Interviewer: A leucine stands out among the charged side chains on one helix of our target, the Stage 0 sporulation protein A homolog from Orenia metallireducens. The target reads: MIEITNNNVLFVDDEELILAKIERKLNKEDFTMFFANSGREALRILKENEIAVIVIDLSMPKVNGIKLLKMINHDYPDLVKIIFSSYSDSQTMISALYSGDVYHYISKGIVNRDEGYKIEFIPVIKRAIERYNLIKENSRLKKGVIKAGLSLEG

The starting design is a 66-residue minibinder: MSRFARFLRYLRRNPDRFDEAAAERLFRFVDEIDEDEISRLSRADRRAFRRFYRAAARRRRRARRR

In silico complex, binder last:
Amino acid sequence: MIEITNNNVLFVDDEELILAKIERKLNKEDFTMFFANSGREALRILKENEIAVIVIDLSMPKVNGIKLLKMINHDYPDLVKIIFSSYSDSQTMISALYSGDVYHYISKGIVNRDEGYKIEFIPVIKRAIERYNLIKENSRLKKGVIKAGLSLEG
Amino acid sequence: MSRFARFLRYLRRNPDRFDEAAAERLFRFVDEIDEDEISRLSRADRRAFRRFYRAAARRRRRARRR
């Protein structure tokens, strides 16, 4: 079982009502939520905080969301990325998935219902948090092994 | 016009009537609103939401300090 040392989740959506609904639906969960209503605000939060999971709305100005993903993939390779988007733009979805390193996709239509939050949204976020902490623990263990190996040789 | 939009317009026109009951009703609308209803809101409705949602959150924080 992996110890959870970072449970910081960033939600990015230019529709503030969606962010408010997410906050209220997830308020009792044991993870820390950050909210951004623009790509610029999201990047500021990423720079100032260690974020484990980002949930990005690609229903915003479509070019902006994909551009944000590409910048994040480059600058934050360990960050676990979830797409949270309205259904109807399958080309944007395909482009985002093809640009790589997206952990999961969630349709906003599914989470309009209370069951969608409980059955899909919350469990996906929890698994994404676990994935991030596993990535970081594996990196820490690899550094420990390399350092121990160097010590034995020297 | 949706019930949420009508409520937001009522609050915009009657800001002095924003009380605990109105704040709780606003929270319930947020909990229940779907994406189609959100897409139909005007810019003025969205501005009213931001104003009164912040006020509702402040009221809830003050109530919890006691």

Designer: That leucine is target L17, with acidic E15 and E16 just before it and A20, K21 and R24 further along. Every structure and effect on binding here is a computed estimate, and none is a measurement.

Interviewer: We begin with binder edits E35L and R46K. E35 rests against target K108, and R46 forms a salt bridge with target E15. Is the prediction tighter or looser than for the start?

Designer: Tighter, so both carry forward. L35, in the binder's third helix, lies against target K108, V111 and N112, with a backbone hydrogen bond to N112. K46 keeps the salt bridge and also packs against E15. Leucine plausibly suits the nonpolar surface around V111, but either edit could be responsible.

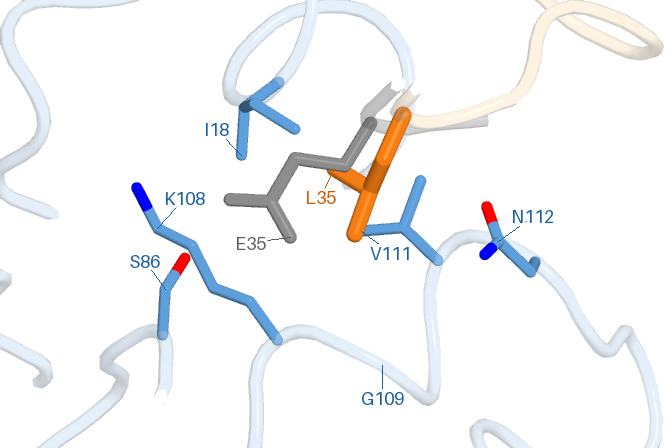
E35L beside target K108, V111 and N112, with the old side chain gray, the new one orange and target residues blue. Throughout, dashed lines are the polar contacts of just the one model drawn; a bond that most other predictions lack is treated as absent in the text.

Interviewer: Next are I38E and F49Y. I38 touches target E15, L17 and I18, while F49, in the fourth helix, touches target L17 and A20. Suppose I claim this beats the best design so far. Agree or disagree?

Designer: Disagree; it is predicted to bind far worse, and no reliable pose emerges. Both edits bring polar groups to a largely nonpolar patch, and glutamate may repel target E15, but their effects can't be separated.

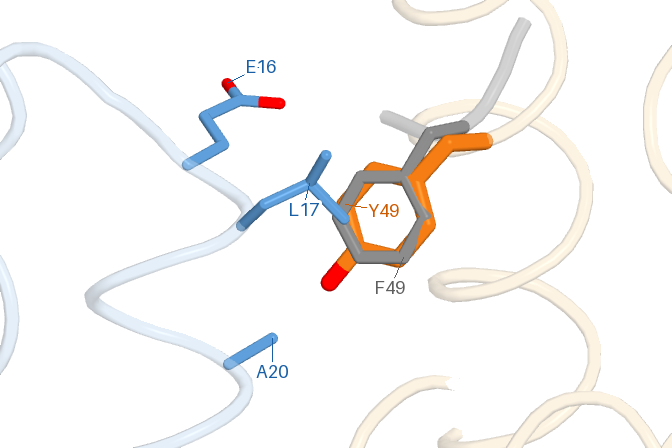
F49Y with target E16, L17 and A20.

Interviewer: A57K changes a fourth-helix alanine that has no consistent contact with the target. Is predicted binding diminished?

Designer: No, it is enhanced, and the edit stays. K57 reaches target E23 and forms a salt bridge, while binder L35 stops packing against target N112. The charge pair may help, or this position may simply prefer a polar side chain.

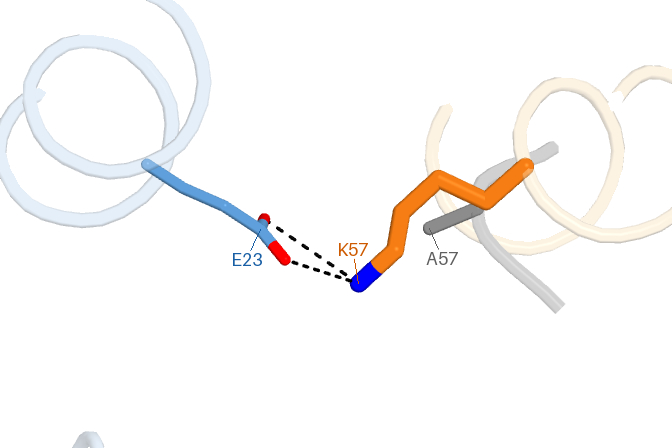
A57K with target E23.

Interviewer: Binder R50 lies against target E16 and pairs with its charge. Does R50N reduce binding?

Designer: Yes, in the prediction it does. N50 still touches E16 and hydrogen-bonds to it, and binder R54 takes up a salt bridge there. Perhaps short, polar asparagine offers less nonpolar surface for packing than the stem of arginine does.

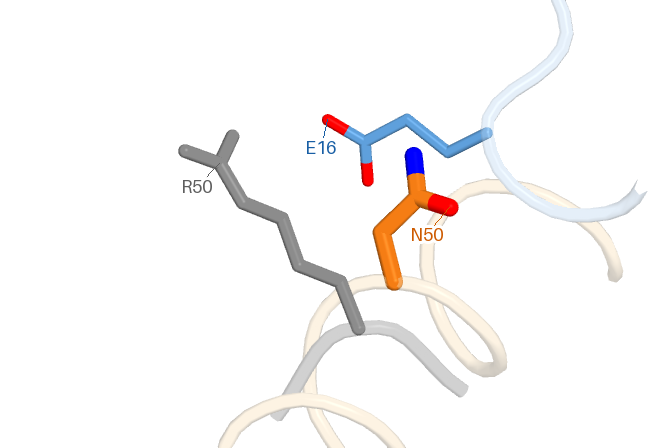
R50N with target E16.

Interviewer: F27, in the binder's second helix, leans on target R24. Does F27S push affinity up or down, in your opinion?

Designer: Down, as modelled. S27 still meets R24 and makes a backbone hydrogen bond to it. Elsewhere, binder L35 regains its packing with target N112, and binder R54 pairs with target E16. Serine probably can't replace the broad face that a ring presents to arginine.

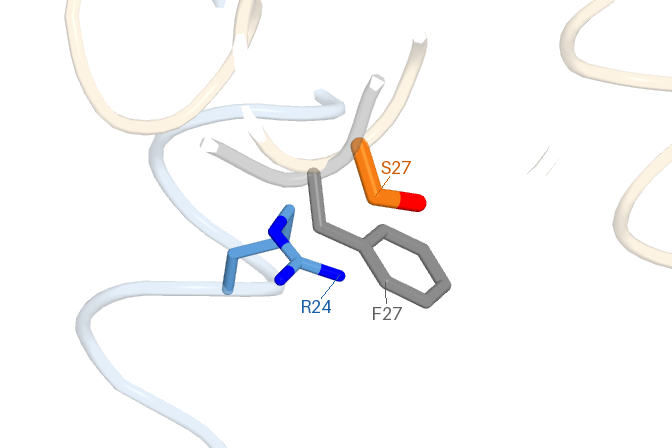
F27S with target R24.

Interviewer: R50V again replaces the arginine paired with target E16. Would you anticipate weaker binding than for the best design so far?

Designer: No, comparable binding is expected, and R50 stays. V50 packs against E16 without a salt bridge, and binder D34 gains contact with target N112. Taken with asparagine, this suggests that nonpolar packing matters more here than charge.

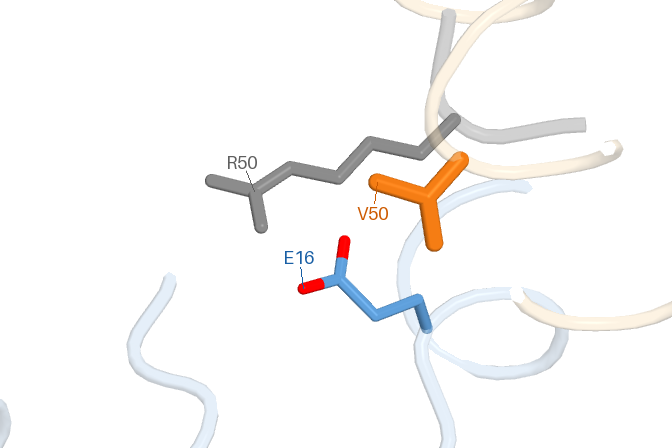
R50V with target E16.

Interviewer: Now F27Y with F49L, changing the ring on target R24 and the ring on target L17 and A20. Tighter or looser?

Designer: Far looser by prediction, with no dependable placement of the binder and so no contacts to read. The added hydroxyl or the lost ring could be the cause; this design alone can't say which.

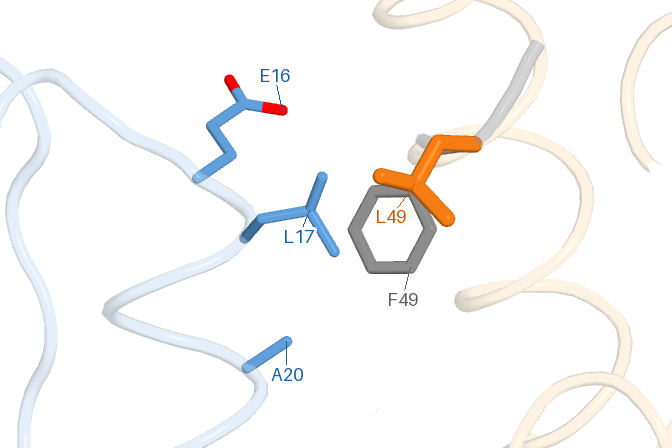
F49L, laid onto the earlier design's pose, with target E16, L17 and A20.

Interviewer: L35 touches target K108 and V111 and has a backbone hydrogen bond to N112. My claim is that L35M binds better. Do you agree?

Designer: I disagree; computed binding is worse. M35 keeps those contacts and adds packing with target I18 and N112, while binder F49 also touches target E16. The contacts don't explain the loss, though flexible methionine may cost more to hold in place.

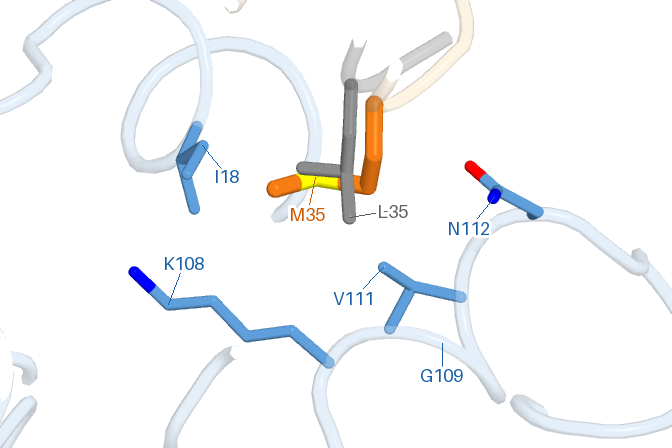
L35M with target I18, K108, V111 and N112.

Interviewer: Take F49L alone, replacing the phenylalanine over target L17 and A20. Is binding diminished?

Designer: Yes, predicted binding is greatly diminished, and the binder finds no convincing pose. This edit is enough to do serious harm without F27Y. Leucine is hydrophobic too, so I infer that the size or flat shape of the ring matters.

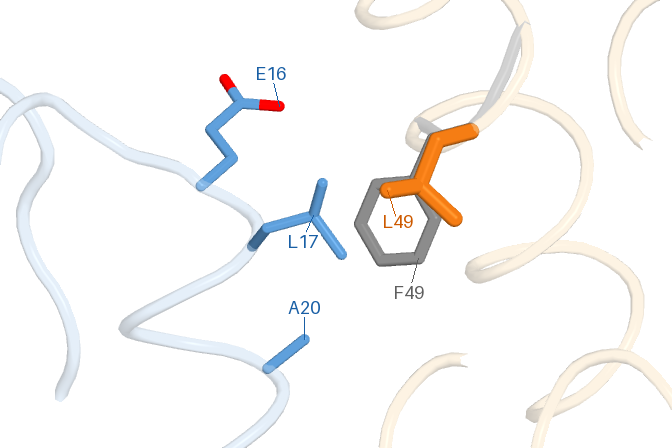
F49L, superimposed on the earlier design's pose, with target E16, L17 and A20.

Interviewer: The next design combines F27Y and I33M. F27 sits against target R24, and I33, in a binder loop, makes a backbone hydrogen bond to target K21. Does the pair reduce binding?

Designer: Yes, it is predicted to. Both contacts survive and M33 reaches target L17. Binder D34 also meets target N112, and binder R54 pairs with target E16. Nothing there accounts for the decline, and neither edit can be singled out.

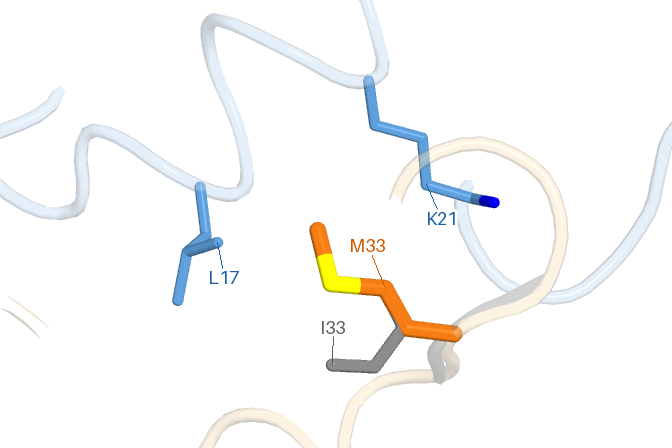
I33M with target L17 and K21.

Interviewer: K46, in the fourth helix, packs against target E15 and forms a salt bridge with it. Which way do you think K46G moves affinity?

Designer: Down, according to the prediction. G46 has no lasting target contact, although binder I33 now touches target L17 and binder R54 pairs with target E16. Losing the hold on E15 probably hurts, and glycine may also loosen the helix.

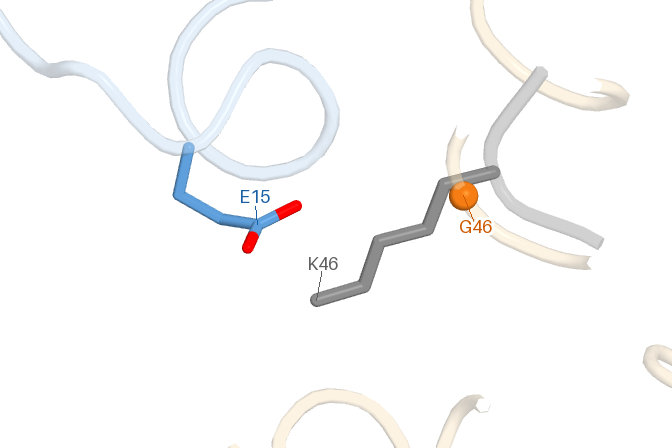
K46G with target E15.

Interviewer: F49I puts isoleucine where the ring meets target L17 and A20. Should we anticipate weaker binding?

Designer: Yes, much weaker binding is expected. I49 touches L17 but misses A20. Binder F4 loses target L17, V30 loses target A20, and Y53 loses a hydrogen bond to target E23. New contacts, from D34 to target N112 and from L35 to target K21 and F84, don't compensate. The ring seems to help seat its neighbours.

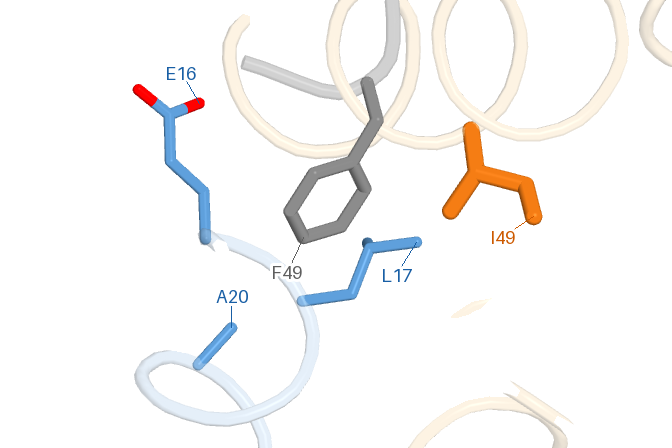
F49I with target E16, L17 and A20.

Interviewer: E32, at the end of the binder's second helix, only grazes target K21. Is E32N tighter or looser than the best design so far?

Designer: Tighter, as computed, and it carries forward. N32 still just brushes K21. Around it, D31 gains a backbone hydrogen bond to target K25, I33 packs against target L17 and L35 against target N112, while V30 loses a backbone hydrogen bond to target K21. The benefit looks indirect, perhaps because asparagine eases the turn from helix into loop.

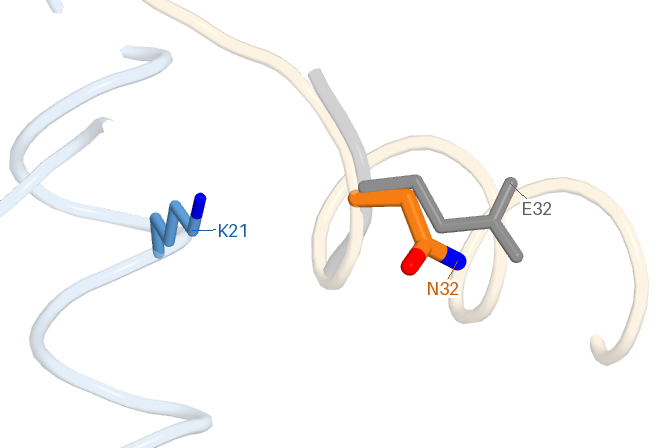
E32N with target K21.

Interviewer: I38, in the third helix, now touches target E15 and L17. I claim that I38V improves binding. Agree or disagree?

Designer: Disagree; the prediction is about equal, so I38 stays. V38 keeps E15 but no longer reaches L17. That contact appears dispensable, at least while the side chain remains nonpolar and branched.

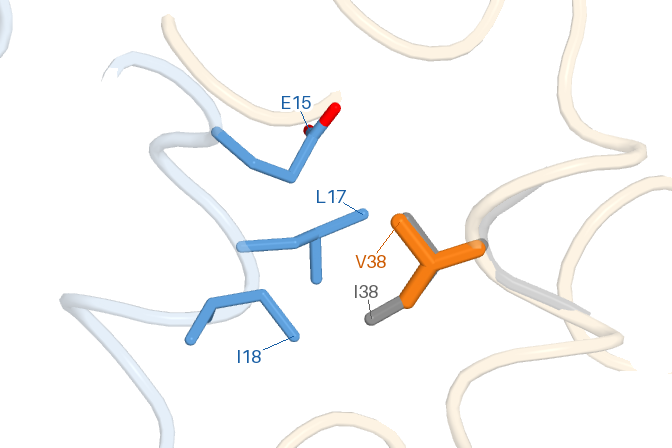
I38V with target E15, L17 and I18.

Interviewer: And F49V, with valine replacing the ring against target L17 and A20? Is binding diminished there?

Designer: Yes, modelled binding falls sharply. V49 retains L17 and loses A20, as isoleucine does. These branched side chains are probably too short to span both target residues.

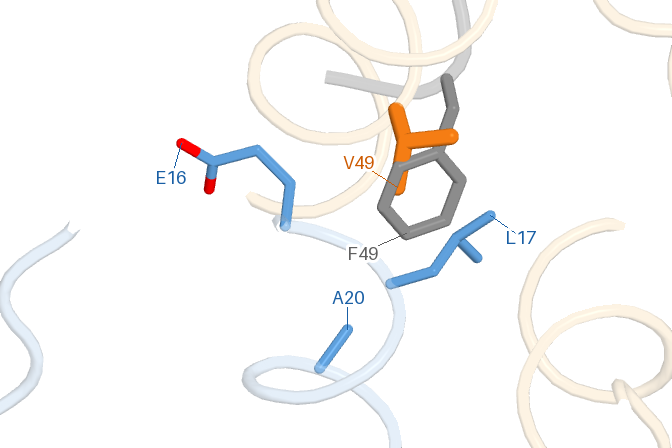
F49V with target E16, L17 and A20.

Interviewer: Binder K57 has its salt bridge to target E23. Does K57N reduce binding?

Designer: No, predicted binding holds, though K57 stays in the best design so far. N57 makes no regular target contact, which casts doubt on the salt bridge as the reason for the gain from A57K. A polar residue may be enough, at least with N32 present.

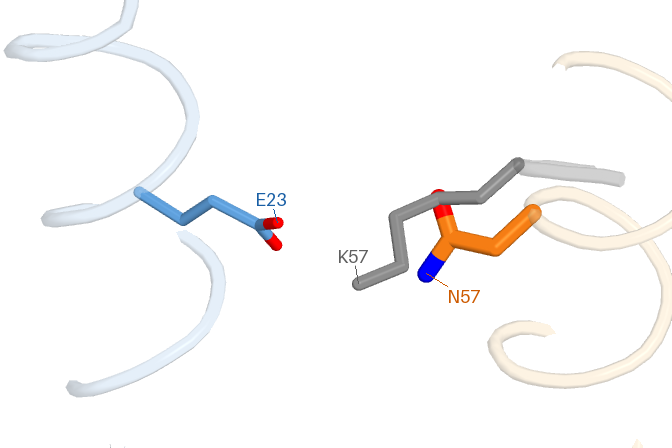
K57N with target E23.

Interviewer: Consider F27W with V30D. F27 rests on target R24, and V30, in the same helix, sits among target A20, K21 and R24. Would you say affinity goes up or down?

Designer: Far down in the prediction, and the pose shifts. W27 and D30 both touch R24, W27 with a backbone hydrogen bond and D30 with a salt bridge. D30 also holds K21 but not A20, and binder F29 moves against both of those. Binder D31 trades its salt bridge with target R24 for one with K25, and binder F4 leaves target L17. A charge may fit poorly where valine was tucked in, but the bulk of tryptophan could also contribute.

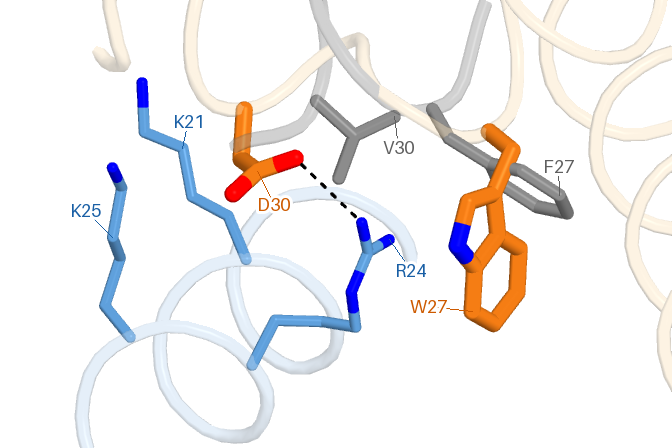
V30D and F27W, with the old binder laid onto the new pose, beside target K21, R24 and K25.

Interviewer: F49L with K57R changes the ring on target L17 and A20 and the lysine paired with target E23. Would you anticipate weaker binding?

Designer: Yes, far weaker binding is predicted, without a trustworthy pose. F49L does that by itself, so it is the likely cause. Arginine keeps the positive charge, but its own effect can't be judged here.

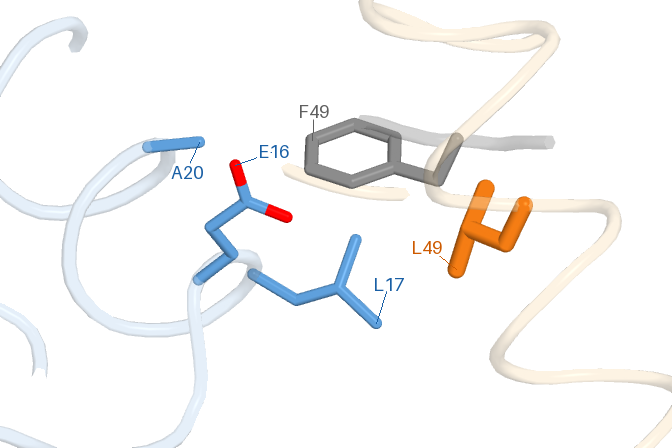
F49L with target E16, L17 and A20.

Interviewer: Which design is best overall?

Designer: The one carrying E32N, E35L, R46K and A57K. It is predicted to bind far better than the start, with a confidently modelled interface: MSRFARFLRYLRRNPDRFDEAAAERLFRFVDNIDLDEISRLSRADKRAFRRFYRAAKRRRRRARRR

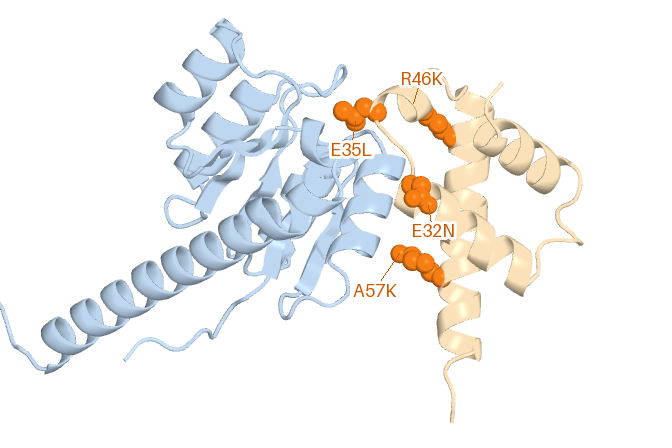
The whole final complex, with the target pale blue, the binder pale orange and side chains that differ from the start as orange spheres.

Interviewer: So what does this target want from a binder?

Designer: Above all, the predictions favor phenylalanine at binder position 49, spanning target L17 and A20. Binder F4, I33 and I38 also gather around L17, with valine tolerated at 38. Binder F27, V30, D31 and Y53 surround target R24, and at 27 phenylalanine does better than serine. Leucine is preferred to methionine at 35, facing target V111, and asparagine to glutamate at 32, just before the loop.

Along the target's acidic residues, the predictions favor keeping binder K46 against E15, whereas the salt bridges from binder positions 50 and 57 appear optional. They argue against glycine at 46 and asparagine at 50. Acidic side chains at 30 and 38 look risky, although each appears only alongside another edit. The clearest thing to avoid is trading the ring at 49 for a smaller aliphatic side chain.